The target is a small ubiquitin-related modifier (SUMO) from Lolium, possibly one domain of the full protein, and the starting design is a 79-residue minibinder.

Target: MSGVTSGGGGGDGRMNVKVKGQDGEEVFFRVKGSTRLKKLMNAYCDHKSMRANSFVFLFDGHRINGEQTPGELEMEEGDTIAAMLPQTGG

Starting design: MKRVRASLYFAKDGDRLLALIAITEPFEASVEASSEEELLRELASLNVDESTLRRFREAIESVRRSGRDAFLSAEVEIR

A model of the two together, with the target as the first chain:
Amino acid sequence: MSGVTSGGGGGDGRMNVKVKGQDGEEVFFRVKGSTRLKKLMNAYCDHKSMRANSFVFLFDGHRINGEQTPGELEMEEGDTIAAMLPQTGG
Amino acid sequence: MKRVRASLYFAKDGDRLLALIAITEPFEASVEASSEEELLRELASLNVDESTLRRFREAIESVRRSGRDAFLSAEVEIR
Repeated sequence: MSGVTSGGGGGDGRMNVKVKGQDGEEVFFRVKGSTRLKKLMNAYCDHKSMRANSFVFLFDGHRINGEQTPGELEMEEGDTIAAMLPQTGG
Repeated sequence: MKRVRASLYFAKDGDRLLALIAITEPFEASVEASSEEELLRELASLNVDESTLRRFREAIESVRRSGRDAFLSAEVEIR
């Protein structure tokens, strides 16, 4: 049995991040750990034909903001961000 | 190989140019470059026609000139 150590041979430093809407559609983005999530959020809004800031984005149950990055949130390949419409009242 | 509709988002990231591609399937292609020529070369690898590549160039030039984000939709080949 041998241990295998990879020094970055598994890719280009990018990962697939999935955004899942309340409609069940999954939209894939390939981003770096240093990509500001604002870029992904803007791209998602346009994909859904919605205005910027139309969705609240959640990762691991917590709201995320555009100044954060996948690296700061310790995201891994294939992780999912939930996109939800804001609650309109109680 | 198959053709899918992709949503493309073009923006500045500091002094770099960025394109994010949104597709409803997993994909391996990624696009990030420090120059317009490099970015267009990477986008051309998606097997797009010349009219689509011209639209990419126009969007990138608009982002460079104005600093405002640009969006477009195009069919690309993946796999």

The binder's second strand pairs with the target's sheet through backbone hydrogen bonding between binder I23 and target F28. The following loop lies across target R14, N16, E25 and F28 to R30, while binder S7, Y9, L18, L20 and F71 face a target helix spanning K39 to H47.

All structures and outcomes here are computed predictions, and none has been measured. Each mutant is compared with the parent sequence, the best design so far. Changes always refer to binder residues.

## Mutant 1

S7, in the first strand, hydrogen-bonds to target H47, and loop residue F27 lies against target F28, F29 and R30. What do S7L and F27I do together?

Result: The mutant comes out far behind in the prediction, with no reliable binding pose. Losing either the hydroxyl or the ring could be responsible.

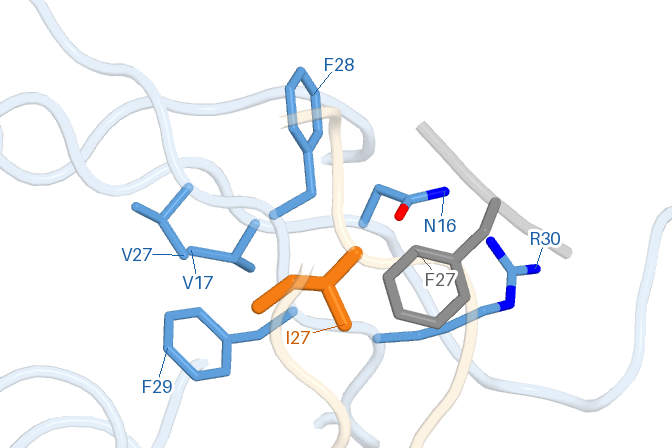
F27I, overlaid on the earlier pose near target N16 and F28 to R30, with the old side chain gray, the new one orange and target residues blue. Here and below, any dashes link polar atoms that lie close in one sampled model; the discussion ignores those that don't recur across predictions.

## Mutant 2

Y9, in the first strand, rests on target K39, N42 and A43 and hydrogen-bonds to N42. How does Y9W fare?

Result: It is predicted to be severely damaging, and the model cannot place the binder confidently. Tryptophan's double ring is probably too bulky for this spot on the helix.

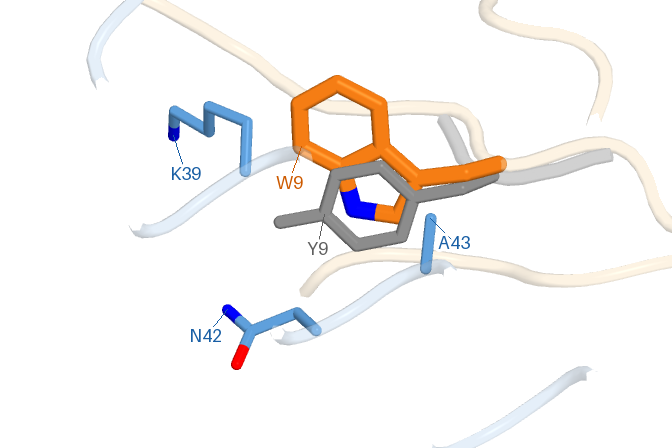
Y9W, overlaid on the earlier pose beside target K39, N42 and A43.

## Mutant 3

Besides its ring contacts, F27 hydrogen-bonds through its backbone to target N16. S73, in the fourth strand, has no lasting target contact. What follows from F27H with S73E?

Result: The mutant outperforms in silico and becomes the parent sequence. H27 keeps the N16 bond and the F28 packing and adds a hydrogen bond to the backbone of target F28, while binder S30 trades a bond to target R14 for one to R30's backbone. A polar ring may suit the exposed strand edge, though E73 could contribute without touching the target.

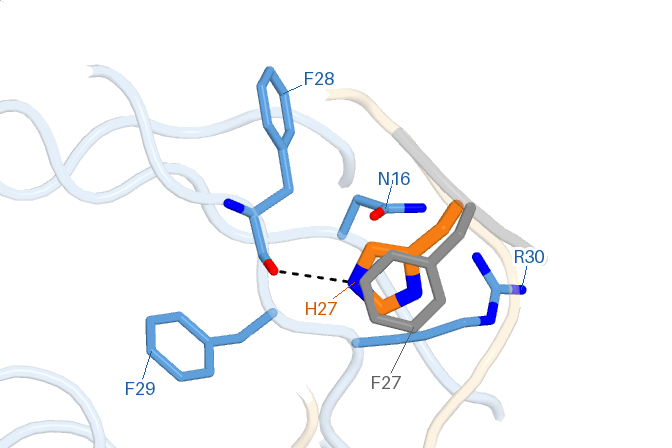
F27H beside target N16, F28, F29 and R30.

## Mutant 4

Loop residue P26 leans on target F28, and fourth-strand F71 covers target D46 and H47. What happens with P26V and F71R?

Result: Predicted binding is much weaker, with no dependable pose. Proline may hold the loop in shape, or arginine may replace the ring poorly despite the nearby acid.

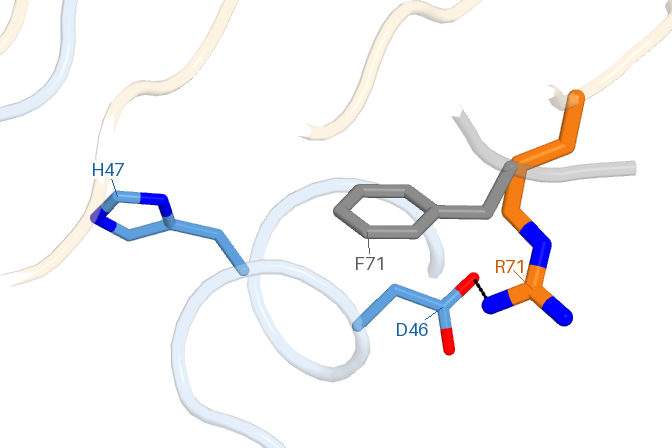
F71R beside target D46 and H47.

## Mutant 5

First-strand A11 touches target K39, and H27 bonds to target N16 and F28. How do A11Y and H27Y compare?

Result: The prediction is about level, so the parent sequence stays. Y11 still meets K39, but Y27 only grazes N16, and binder K12 and L18 lose their K39 contacts. Binder S30 changes how it bonds to target R14. Gains and losses may cancel.

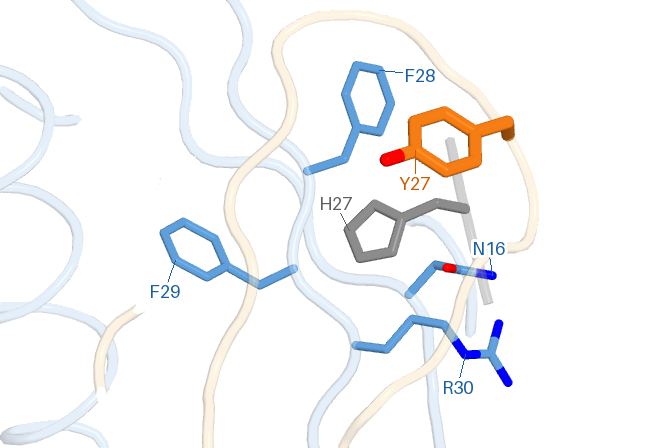
H27Y near target N16, F28, F29 and R30.

## Mutant 6

Second-strand A22 sits against target F29, and loop residue S30 hydrogen-bonds with target R14 and R30. What about A22H with S30D?

Result: This pair underperforms badly in silico and yields no trustworthy pose. Histidine may crowd the paired strands, or aspartate may disturb the loop despite the neighbouring arginines.

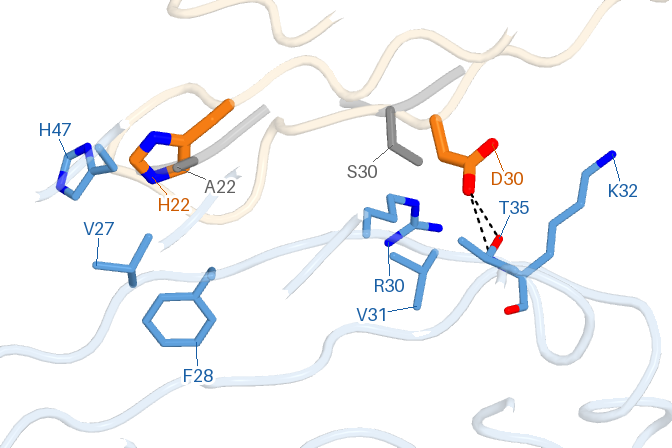
A22H and S30D, with target residues including V27, F28, R30, K32 and H47.

## Mutant 7

In the second strand, L18 contacts target K39 and I23 pairs with target F28. What is the effect of L18V and I23T?

Result: The mutant is predicted to bind far more weakly. T23 keeps the backbone pairing, but the shorter V18 loses K39, and hydrogen bonds from binder K12 and S30 disappear. Mutant 5 lost the K39 contacts at positions 12 and 18 without harm, so reduced hydrophobic support for the strand may also matter.

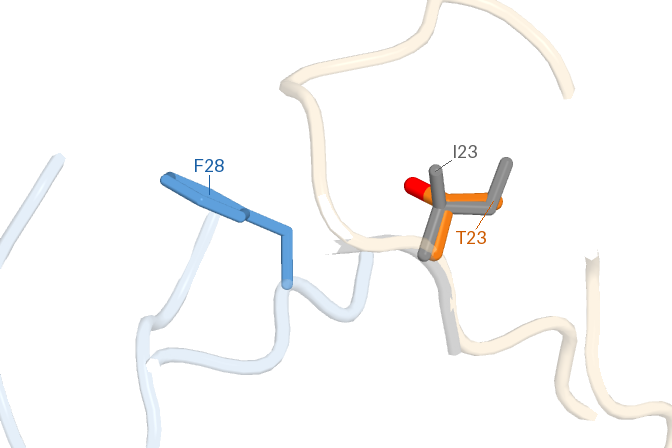
I23T beside target F28.

## Mutant 8

S51, in the binder's second helix, makes no steady target contact. Does S51E matter?

Result: It is predicted to be tolerated, with no gain, and is not kept. E51 also stays clear of the target, which likely explains the neutral outcome.

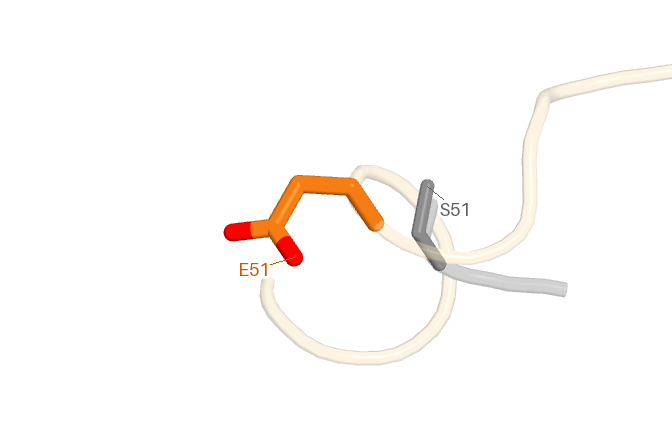
S51E, with no target residue close enough to draw.

## Mutant 9

H27 bonds to target N16 and F28, while third-strand E32 just brushes target K32. How do H27N and E32K fare?

Result: They come out far behind in the prediction, leaving the pose uncertain. Asparagine can hydrogen-bond but has no ring to pack, and the new lysine may be repelled by target K32.

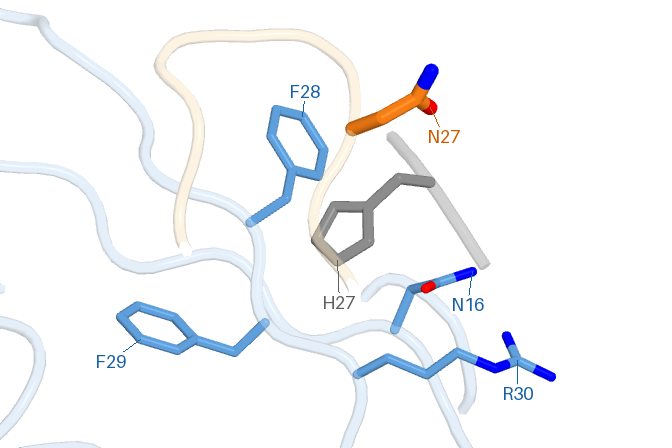
H27N near target N16, F28, F29 and R30.

## Mutant 10

A22 rests on target F29, and L53, in the second helix, has no lasting target contact. What do A22G and L53M bring?

Result: The mutant is predicted to bind more tightly and becomes the parent sequence. G22 lightly touches target V27, F28 and F29, and M53 remains off the interface. Removing a methyl group may let the strands settle together, but neither change is tested alone.

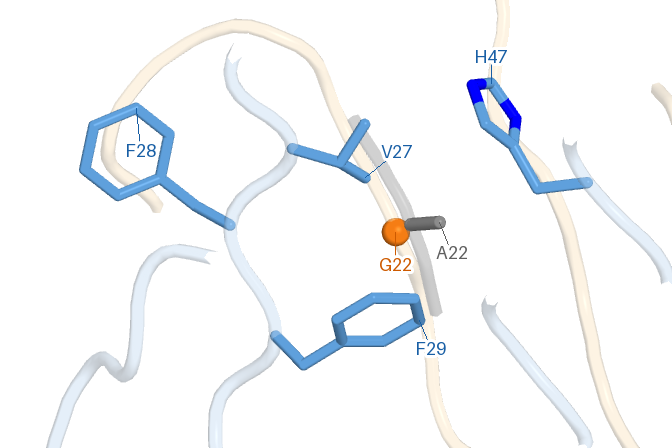
A22G beside target V27, F28, F29 and H47.

## Mutant 11

V31, in the third strand, has no steady contact with the target. What does V31A do?

Result: It is predicted to be advantageous and joins the parent sequence. A31 skims target R14, and binder S30 now lies against that arginine. The smaller side chain may let this stretch approach more closely.

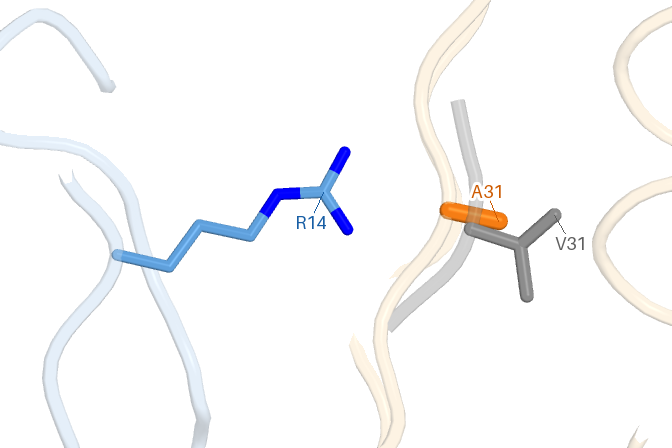
V31A near target R14.

## Mutant 12

F71 covers target D46 and H47. How does F71L compare?

Result: The mutant underperforms in silico. L71 keeps D46 but loses H47, and binder S30 slips off target R14. A flat ring probably reaches the histidine better than a branched chain does.

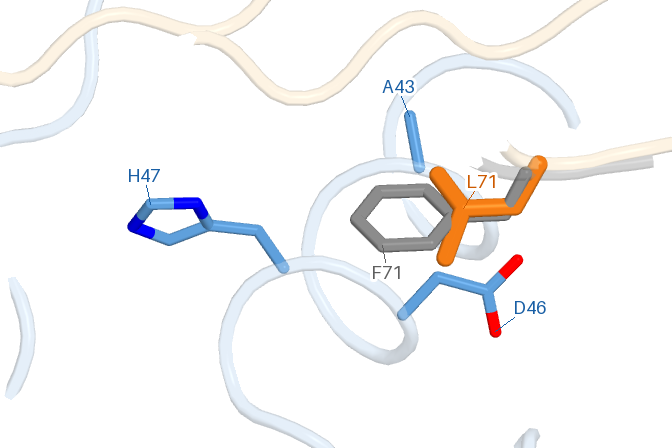
F71L beside target A43, D46 and H47.

## Mutant 13

With F71 still against target D46 and H47, what does F71Y do?

Result: Predicted binding is essentially unchanged, and F71 stays. Y71 keeps both contacts, which supports the idea that the ring is what counts.

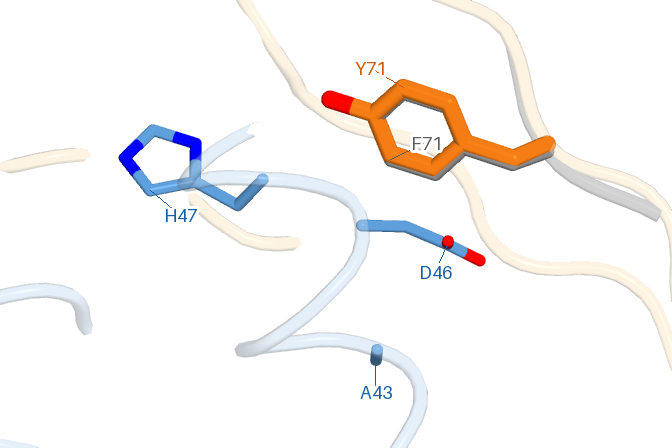
F71Y beside target A43, D46 and H47.

## Mutant 14

Loop residue E28 forms a salt bridge with target R30. What follows from E28G?

Result: The change is predicted to be damaging. The bridge is gone, and the backbone of G28 takes over the bond to target N16. Binder H27 loses its hydrogen bonds and P26 leaves target F28, suggesting that the more flexible loop has shifted.

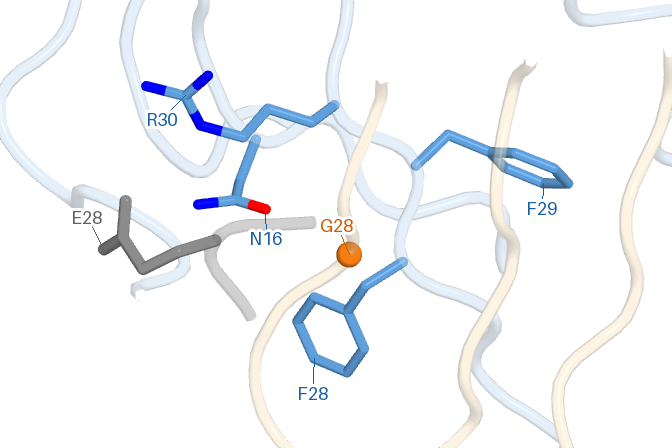
E28G, with the old binder overlaid on the new pose, near target N16, F28, F29 and R30.

## Mutant 15

The backbone of first-strand K12 hydrogen-bonds to target K39, and L18 lies against the same lysine. What happens with K12D and L18D?

Result: The mutant comes out behind in the prediction. D12 loses the bond, although D18 and binder D13 both form salt bridges with K39. Exposed charge pairs may not repay the loss of leucine's hydrophobic surface.

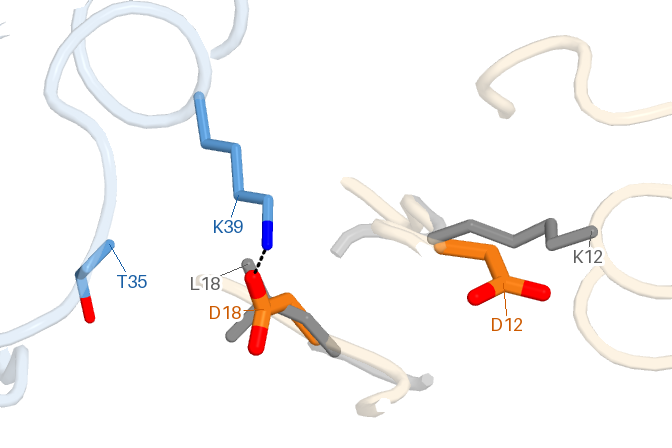
K12D and L18D near target T35 and K39.

## Mutant 16

D13, in the first strand, has no persistent target contact. How does D13I fare?

Result: The prediction hardly moves, and the change is not kept. I13 gains contact with target K39 as binder K12 loses its bond there, plausibly an even trade.

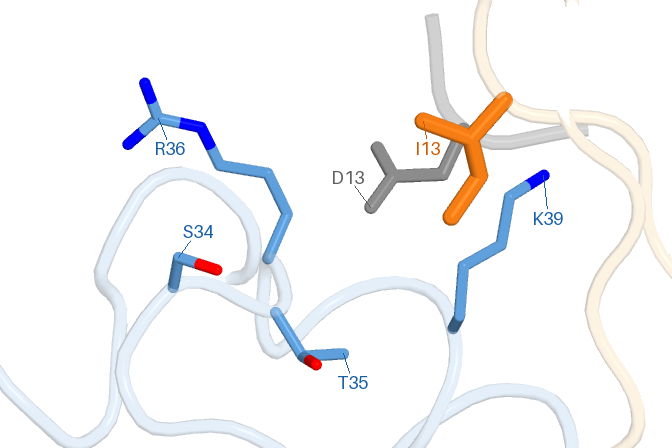
D13I near target S34, T35, R36 and K39.

## Mutant 17

Y9 now lies on target K39, N42, A43 and D46 and hydrogen-bonds to N42. What does Y9F do?

Result: It is predicted to be tolerated without benefit, so Y9 stays. F9 keeps the packing, while the N42 bond and binder S30's packing on target R14 are lost. Ring size seems to matter more here than the hydroxyl.

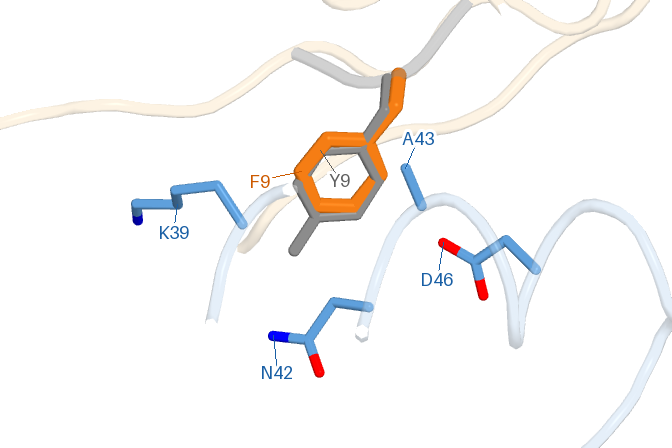
Y9F beside target K39, N42, A43 and D46.

## What this target wants

The best design is mutant 11, which carries A22G, F27H, V31A, L53M and S73E. It comes out far ahead of the start in the prediction, with a confidently modelled interface.

Final design: MKRVRASLYFAKDGDRLLALIGITEPHEASAEASSEEELLRELASLNVDESTMRRFREAIESVRRSGRDAFLEAEVEIR

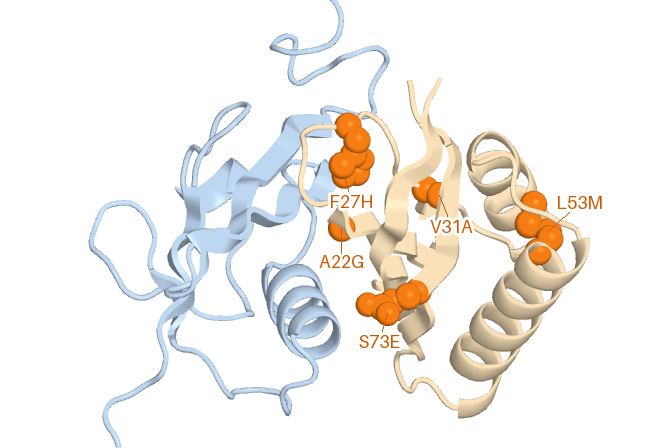
The final complex, with the target pale blue, the binder pale orange and side chains that differ from the start as orange spheres.

Against the target helix, the predictions favor tyrosine or phenylalanine at binder positions 9 and 71, covering target K39 to D46 and target D46 and H47 respectively. Binder S7 bonds to target H47, and L18 and L20 give target K39 a hydrophobic surface.

Along the target's sheet, they favor keeping binder I23 paired with target F28, with small residues at binder positions 22 and 31. The preferred loop has P26 and a ring at 27, histidine in the best design, followed by E28 for target R30 and S30 for target R14. Binder E32 and D69 add salt bridges to target K32 and K39. The preferences at 7, 18, 22, 23, 26, 27, 30 and 32 are less certain because they rest on paired changes.

The predictions argue against tryptophan at 9, leucine at 71 and glycine at 28. More tentatively, they disfavor bulk at 22, side chains without a ring at 27, and acids at 12 and 18, even where new salt bridges form.